# Mutating a nanobody against a NIPSNAP family protein

The target was a NIPSNAP family protein from Actinomycetes, possibly a single domain of it.

Target sequence: MSAPDTHPPQLELRRYHAVSGRYEALLDRFEQHTLGLFTRHHMTSLGYWTPENEPDVLVYLLRHDGDPTENWAAFQDDPEWQRVKELTTADGPLTVSIESTFLRETRLNESLPA

The binder was a nanobody of 118 residues, numbered here sequentially rather than by an antibody scheme.

Starting sequence: QVQLVESGGGLVRPGGSLRLSCAASGSTSNIISMGWYRQAPGKQRELVARITISGTIYYADSVKGRFTISRDNAKNAVYLQMNSLKPEDTAVYYCNAGDLNLDGERYWGQGTQVTVSS

In silico complex, binder last:
């Protein structure tokens, strides 16, 4: 038996700009469905925020176990997600735009106070 | 916007082969996977095969060993080689692509008919 591959977790910052008037519906979809589906697909939520001056924007940070490309592909092909997406966007999209940024650690993390 | 252009469908006898092609154009920089779904009349659309930009491949159990997906990264194109075709493979085959910056949406081609008849 070969030693297991260990890769450092990859962090992904995501920014969703909700369609005007649909921010609460976006949060509801996350709470009721998306959070659980992330866990199923090896994506751990680290936090969810809205910028003080951008009330229709949802910002969140994910930690990926394994390859983020594989995690997202499996998530997008999940029949439960496809059903949820279809139901929650039957009257139009929830988001205007989404941005994704993958993050690597800097040496500053080692310098953080305890 | 991403556009998907499919080709290669047709009529074939059982045991025959077809090769499907799909090319992506437009704003393709955030595509993370491409693949094929199929839909027979009266049935739900099902995932047949998928390949990610990192090269990881998925096949539905019903096609393993008979179908091969491949990708040409330079052309943003994906191919499905379908061998040992059976009547139950008859369906409309849809190229699709996943994108990091969509709200879980997939881009879809218009579909190409594959008919396997004895």
């Amino acid at each position: 038996m070969s030693a297991p591959d260990t890769h450092p977790p990859q962090l992904e910052l995501r920014r969703y700009h909700a369609v005007s008037g649909r921010y609460e519906a976006l949060l509801d979809r996350f709470e009721q469905h998306t959070l659980g589906l992330f866990t199923r697909h090896h994506m751990t939520s680290l936090g969810y925020w809205t910028p003080e001056n951008e009330p229709d924007v949802l910002v969140y940070l994910l930690r990926h176990d394994g390859d983020p490309t594989e995690n997202w592909a499996a998530f997008q092909d999940d029949p439960e997600w496809q059903r949820v997406k279809e139901l929650t966007t039957a009257d139009g999209p929830l988001t205007v735009s989404i941005e994704s940024t993958f993050l690597r650690e800097t040496r500053l993390n080692e310098s953080l106070p305890a | 916007q991403v556009q998907l252009v499919e080709s290669g469908g047709g009529l074939v006898r059982p045991g025959g082969s077809l090769r499907l092609s799909c090319a992506a154009s437009g704003s393709t920089s955030n595509i993370i996977s491409m693949g094929w779904y199929r839909q027979a009349p009266g049935k739900q659309r099902e995932l047949v095969a998928r390949i990610t930009i990192s090269g990881t491949i998925y096949y539905a159990d019903s096609v393993k060993g008979r179908f091969t997906i491949s990708r040409d990264n330079a052309k943003n194109a994906v191919y499905l080689q379908m061998n040992s075709l059976k009547p139950e493979d008859t369906a409309v085959y849809y190229c699709n692509a996943g994108d990091l910056n969509l709200d879980g949406e997939r881009y879809w081609g218009q579909g190409t008919q594959v008919t396997v008849s004895s």

The site combined a helical face of the target, including T69, E70, W72, A73, Q76, D77 and K85, with strand residues R14, I98 and F102 and the loop residue D67. All structures and binding effects were computational predictions, with no experimental measurements behind them. Each mutant was built from and compared with the template, the best design up to that point. Mutations always refer to the nanobody.

## The loops around target W72

The first mutant combined I32S, T52I, L100D and R106S. I32 had rested on target W72, T52 on target T69, and R106 had formed a salt bridge with target D77. L100 had lain against target W72 and F102, its backbone hydrogen-bonded to target R14. Predicted affinity fell sharply, and no reliable binding pose emerged. Losing hydrophobic contacts and a charge pair together was a plausible cause, though no single mutation could be blamed.

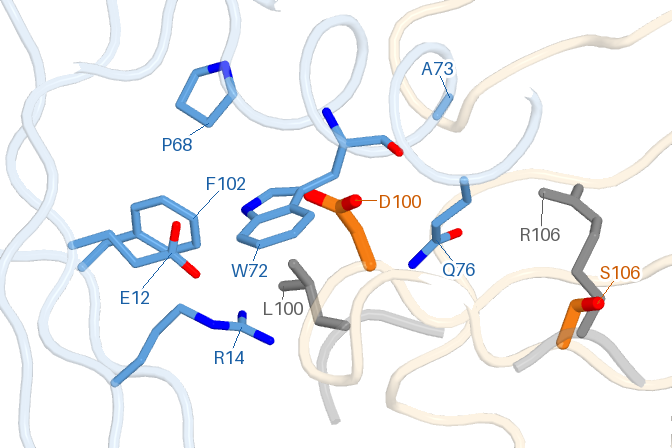
L100D and R106S are overlaid on the template's pose near target R14, W72, Q76 and F102, with old side chains gray, new ones orange and target residues blue. Each close-up shows one of several predicted models, with close polar atoms joined by dashes; only those that persist from model to model count as bonds in the text.

Next, I32S was joined by S54E, D99M and N101E. Besides the I32 contact with target W72, these positions had supplied a hydrogen bond from S54 to target D67, a backbone hydrogen bond from D99 to target Q76, and packing of N101 on target I98. The set was predicted to impair binding severely, leaving the complex without a dependable model. A glutamate beside D67 may have been repelled, among other possible problems.

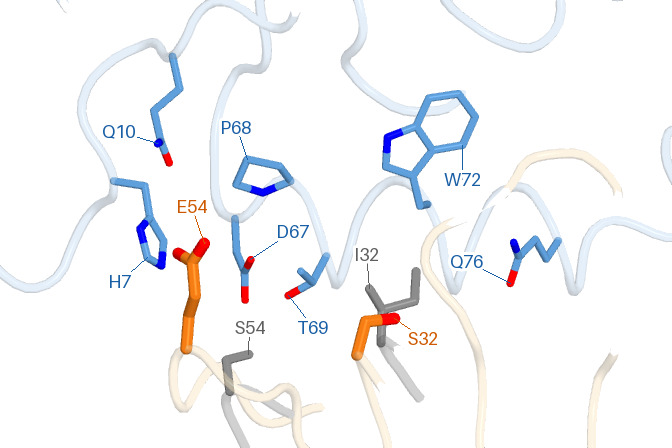
S54E and I32S are shown with target D67, T69 and W72.

I32R changed only the CDR1 isoleucine that leaned on target W72. It underperformed badly in silico, and the nanobody could not be placed with confidence. This spot probably suited a compact hydrophobic side chain better than a long, charged one, which is costly to shield from water.

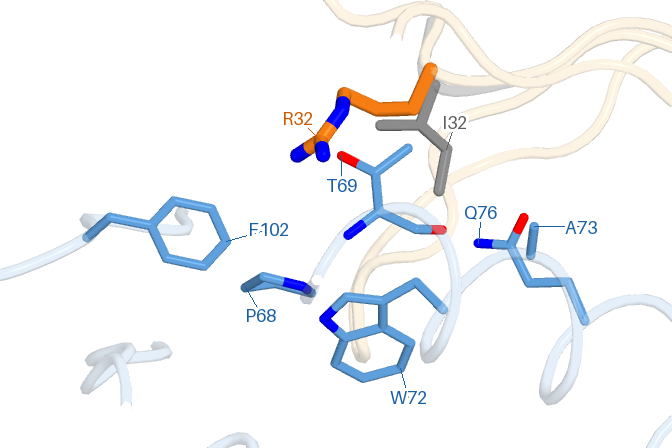
I32R is overlaid on the template's pose beside target T69, W72 and F102.

## The charge pairs at target D77

R50F was paired with N101W. R50, in CDR2, had lain across target A73 and D77 and formed a salt bridge with the latter, while N101 had touched target I98. Predicted affinity was much lower, with no credible pose. Phenylalanine could not replace the charge pair, although the bulky tryptophan may also have interfered.

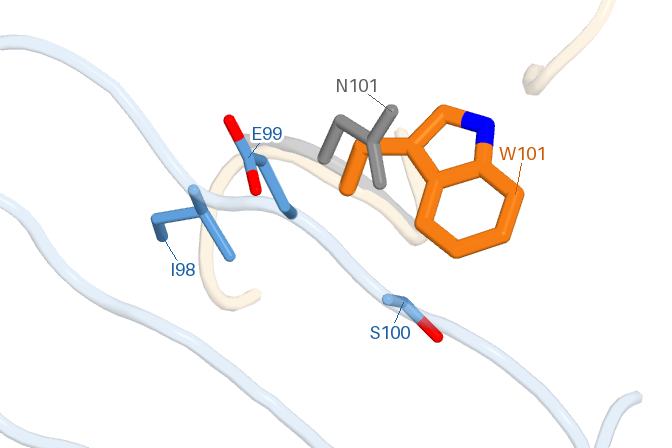
N101W is shown beside target I98, E99 and S100.

R50K exchanged the same arginine, the partner of target A73 and D77, for the other strongly basic residue. The swap was predicted to be highly damaging and yielded no trustworthy complex. Positive charge alone therefore seemed insufficient. Arginine's flat guanidinium group offers more hydrogen bonds and a broader packing surface than lysine's amine.

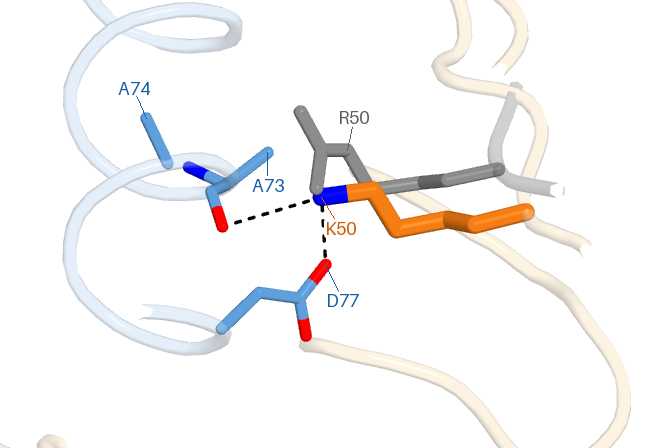
R50K is shown with target A73, A74 and D77.

R106D reversed the charge of the CDR3 residue that also paired with target D77. Predicted affinity dropped steeply, and the binding pose became uncertain. An attraction had probably turned into repulsion between carboxylates.

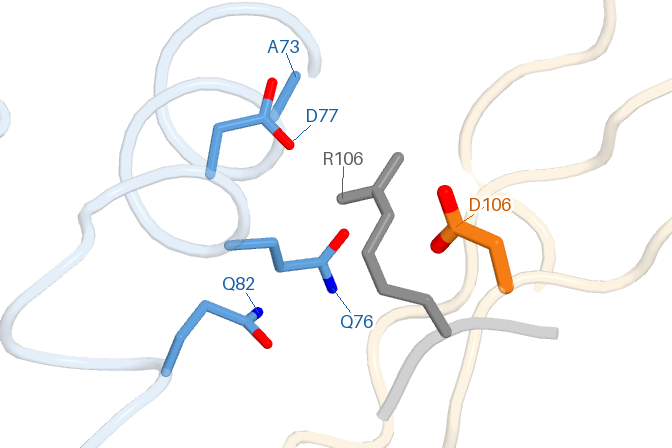
R106D is shown near target Q76, D77 and Q82.

T56S and R106K came together, altering a threonine that rested on target E70 and the arginine bridged to target D77. The mutant outperformed the starting design in silico and became the template. S56 made a hydrogen bond to E70, and K106 preserved the salt bridge. The credit could not be divided, but lysine appeared acceptable at 106 as it had not been at 50.

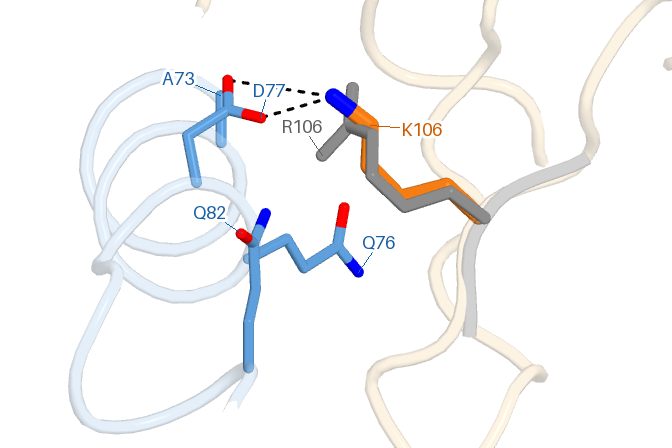
R106K is shown near target Q76, D77 and Q82.

## Position 99 and the CDR2 edge

D99F replaced a CDR3 aspartate whose backbone bonded to target Q76. Predicted affinity rose, and the mutation was carried forward. The backbone bond persisted, and the nanobody's D103 traded packing against target K85 for a salt bridge with it. The new ring made no evident target contact, so any benefit was probably indirect, perhaps through loop shape or removal of a negative charge.

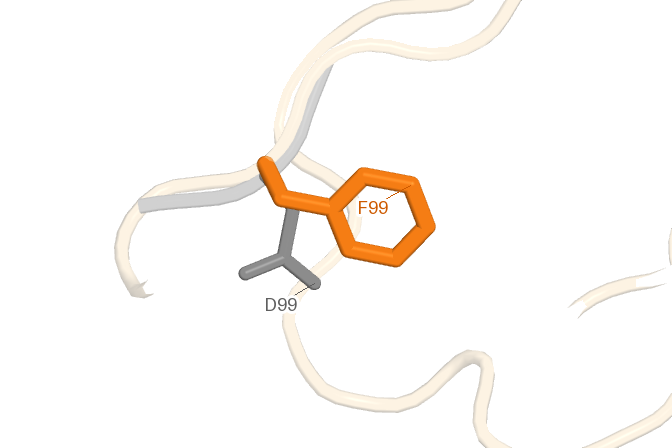
D99F is shown with no target residue close enough to be drawn.

In the S54Q, N101D mutant, the original serine had been hydrogen-bonded to target D67 and the asparagine had grazed target I98. The pair was predicted to impair binding greatly. Q54 lay against target T69 without the D67 bond, while D101 still only brushed I98. Glutamine may have been too long for that bond, though the added charge at 101 could also have mattered.

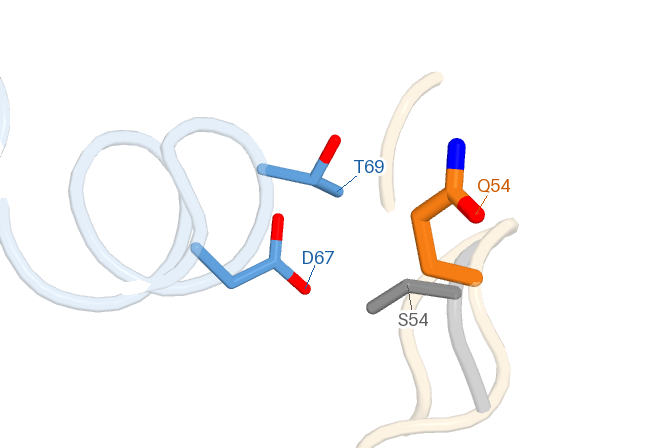
S54Q is shown beside target D67 and T69.

S54T added a methyl group to the serine bonded to target D67. It was predicted to be tolerated, with essentially no change, so the template stayed as it was. T54 kept the bond and nestled against target D67 and T69, and S56 gained packing on target E70. The retained hydroxyl probably explained the tolerance, while the extra contacts brought no clear benefit.

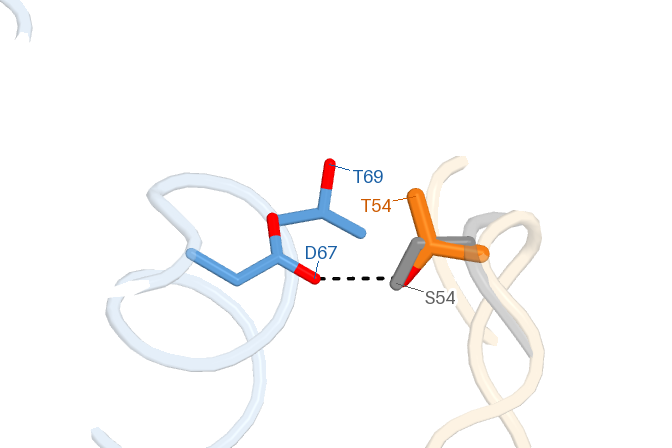
S54T is shown beside target D67 and T69.

N30S and F99G altered a CDR1 residue with no stable target contact and the phenylalanine whose backbone bonded to target Q76. Predicted affinity was lower. S30 remained unengaged and G99 kept the bond, but the nanobody's L100 lost contact with target S100, while D103 regained packing on target K85. Glycine may have loosened CDR3, although its effect was not isolated.

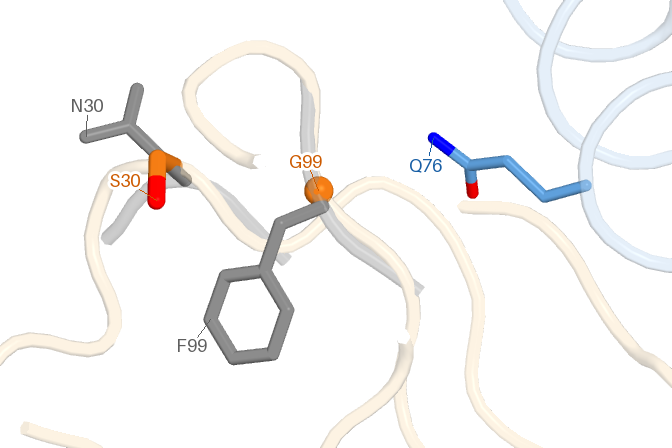
F99G and N30S are shown with target Q76.

Another mutant carried T28I, I31L, S54T and S56Y. T28 and I31 had lacked lasting target contacts, S54 had bonded to target D67, and S56 had only skimmed target D67 and E70. The combination was predicted to be advantageous, and all four mutations entered the template.

Y56 lay against D67 and E70, while T54 both hydrogen-bonded to and packed against target D67 and T69. The nanobody's I32 gained packing on T69, and N101 on target I98; I28 and L31 stayed unengaged. Since S54T alone had been neutral, fuller coverage by the tyrosine was a plausible explanation, but an unproven one.

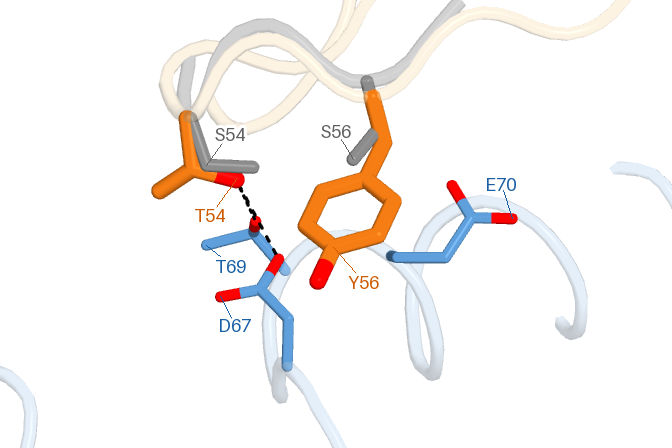
S54T and S56Y are shown against target D67, T69 and E70.

Y56S and F99L then replaced the tyrosine covering target D67 and E70 and the phenylalanine backbone-bonded to target Q76. This mutant underperformed in silico. L99 kept the bond, but S56 hardly reached either acidic residue. The nanobody also lost I53 packing and the T54 hydrogen bond at target T69, along with N101 packing on target I98. That fitted a supporting role for Y56, without excluding a cost from F99L.

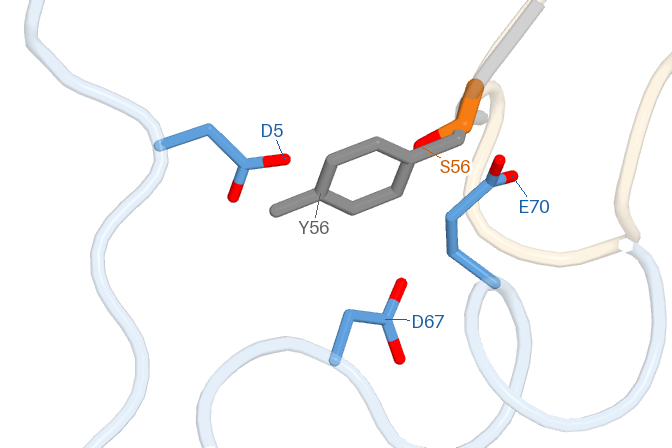
Y56S is shown near target D5, D67 and E70.

## The CDR3 flanks and the helical face

G98E and G104A added side chains to two CDR3 glycines. Both had been in marginal contact with target Q76, and G104 also with target W81 and K85. Predicted affinity fell drastically, and no convincing pose remained. Glycine fits tight spaces and allows unusual backbone angles, and either position may have needed those properties.

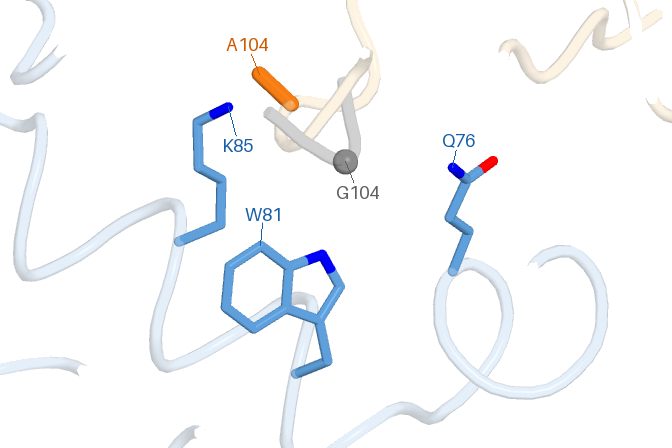
G104A is overlaid on the template's pose near target Q76, W81 and K85.

R50G, I53F, G98S and G104S were combined next. R50 by now formed salt bridges with target E70 and D77, I53 rested on target T69, and the glycines lay at the fringe of target Q76, with G104 also near W81 and K85. The set was predicted to be very damaging and gave no reliable complex. Losing the arginine could have sufficed, so little could be concluded about the other positions.

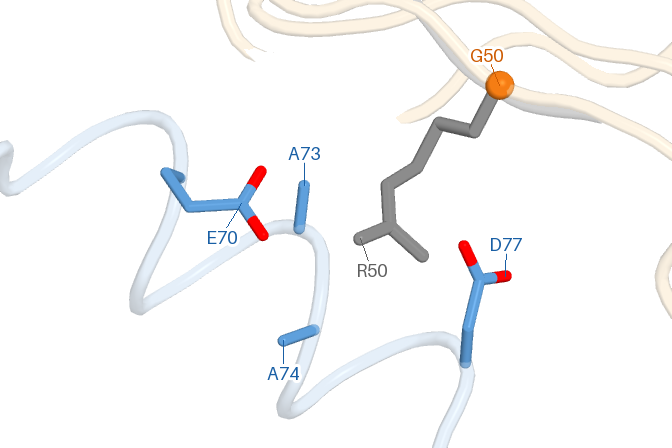
R50G is overlaid on the template's pose facing target E70, A73 and D77.

S33G removed a small CDR1 side chain that lightly touched target A73. It was predicted to impair binding. G33 had no persistent contact, and N101 lost its packing on target I98, although I32 gained packing on A73, and D103 and E105 on target K85. These shifts did not clearly explain the result; serine may have helped hold the loops in place.

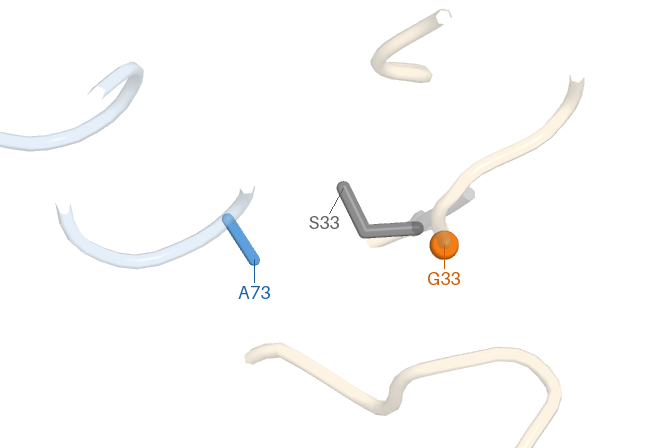
S33G is shown beside target A73.

R50F returned with L102W, replacing the arginine bridged to target E70 and D77 and a leucine that brushed target K85 and I98. Predicted affinity was far lower. F50 still lay on target A73 and D77 but formed no salt bridges, and W102 only grazed target R14 and I98. Y56 also lost packing on target D67, and N101 on I98. As with the other replacements at 50, the loss of arginine's polar interactions was a likely cause.

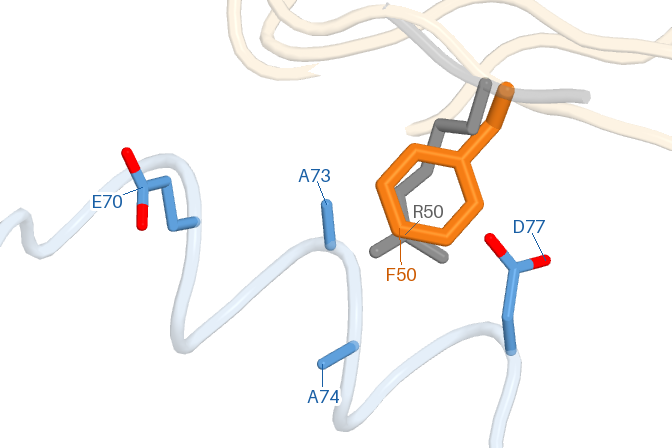
R50F is shown facing target E70, A73 and D77.

F99W and L100F enlarged neighboring CDR3 residues. Their backbones had bonded to target Q76 and R14 respectively, and L100 had sat against target W72 and F102. Predicted affinity declined. Those interactions survived, and F100 additionally reached target P68 and T69, while I32 gained packing on target A73 and N101 lost it on target I98. The larger rings may have displaced the loop, so broader contact did not necessarily mean a better fit.

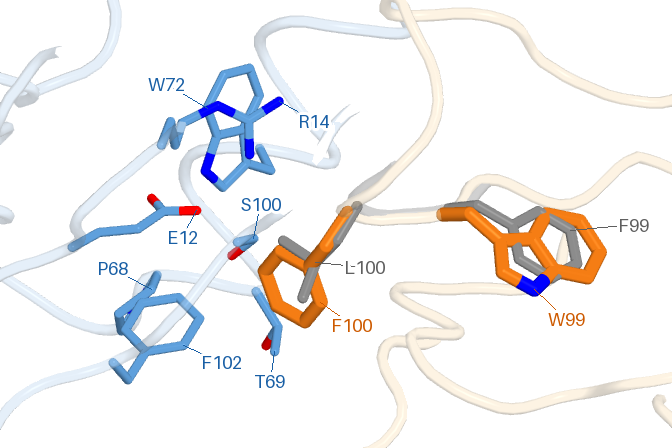
L100F and F99W are shown with target R14, P68, T69, W72 and F102.

G98D changed only the glycine that skirted target Q76. The mutant underperformed severely in silico and could not be confidently positioned. Crowding, backbone strain or the added charge could each have been responsible. Every mutant with a side chain at 98 had fared poorly, suggesting that even a lightly contacting residue could be essential.

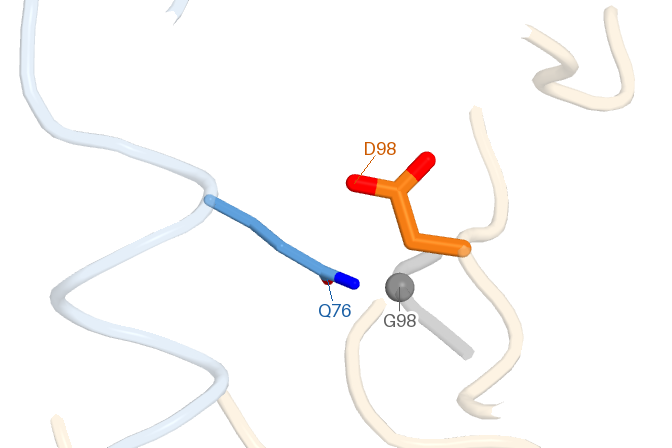
G98D is shown near target Q76.

## The whole interface

The best design overall carried T28I, I31L, S54T, T56Y, D99F and R106K. Its predicted affinity was much higher than that of the starting nanobody, and its interface was modelled with confidence.

Final sequence: QVQLVESGGGLVRPGGSLRLSCAASGSISNLISMGWYRQAPGKQRELVARITITGYIYYADSVKGRFTISRDNAKNAVYLQMNSLKPEDTAVYYCNAGFLNLDGEKYWGQGTQVTVSS

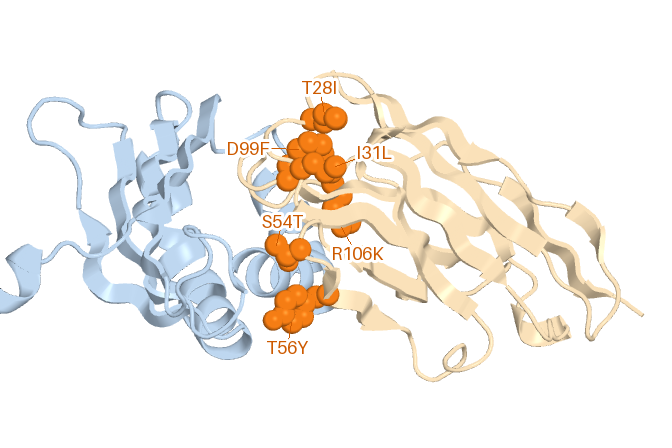
The final complex is shown with the target pale blue, the nanobody pale orange and the side chains that differ from the start as orange spheres.

The predictions favored a binder that met target E70 and D77 with arginine at 50 and offered D77 a further positive charge at 106, where lysine served. They favored moderately sized hydrophobic residues, I32 and L100, against target W72. Along target D67, T69 and E70, a short hydroxyl side chain at 54 and tyrosine at 56 did well, though the tyrosine was never tested alone. Phenylalanine was preferred at 99, with serine at 33 and glycine at 98 and possibly 104.

Other contacts were retained without being tested. Framework Y37 hydrogen-bonded to target D77 and Q82, L47 rested on D77, and the acidic D103 and E105 paired with target K85, with D103 also reaching target R29.

The predictions argued against replacing R50, even with lysine, and against arginine at 32, aspartate at 98 or 106, and glycine at 33. Less certainly, because the mutations came in combination, they also disfavored long side chains at 54 and extra bulk at 99 and 100.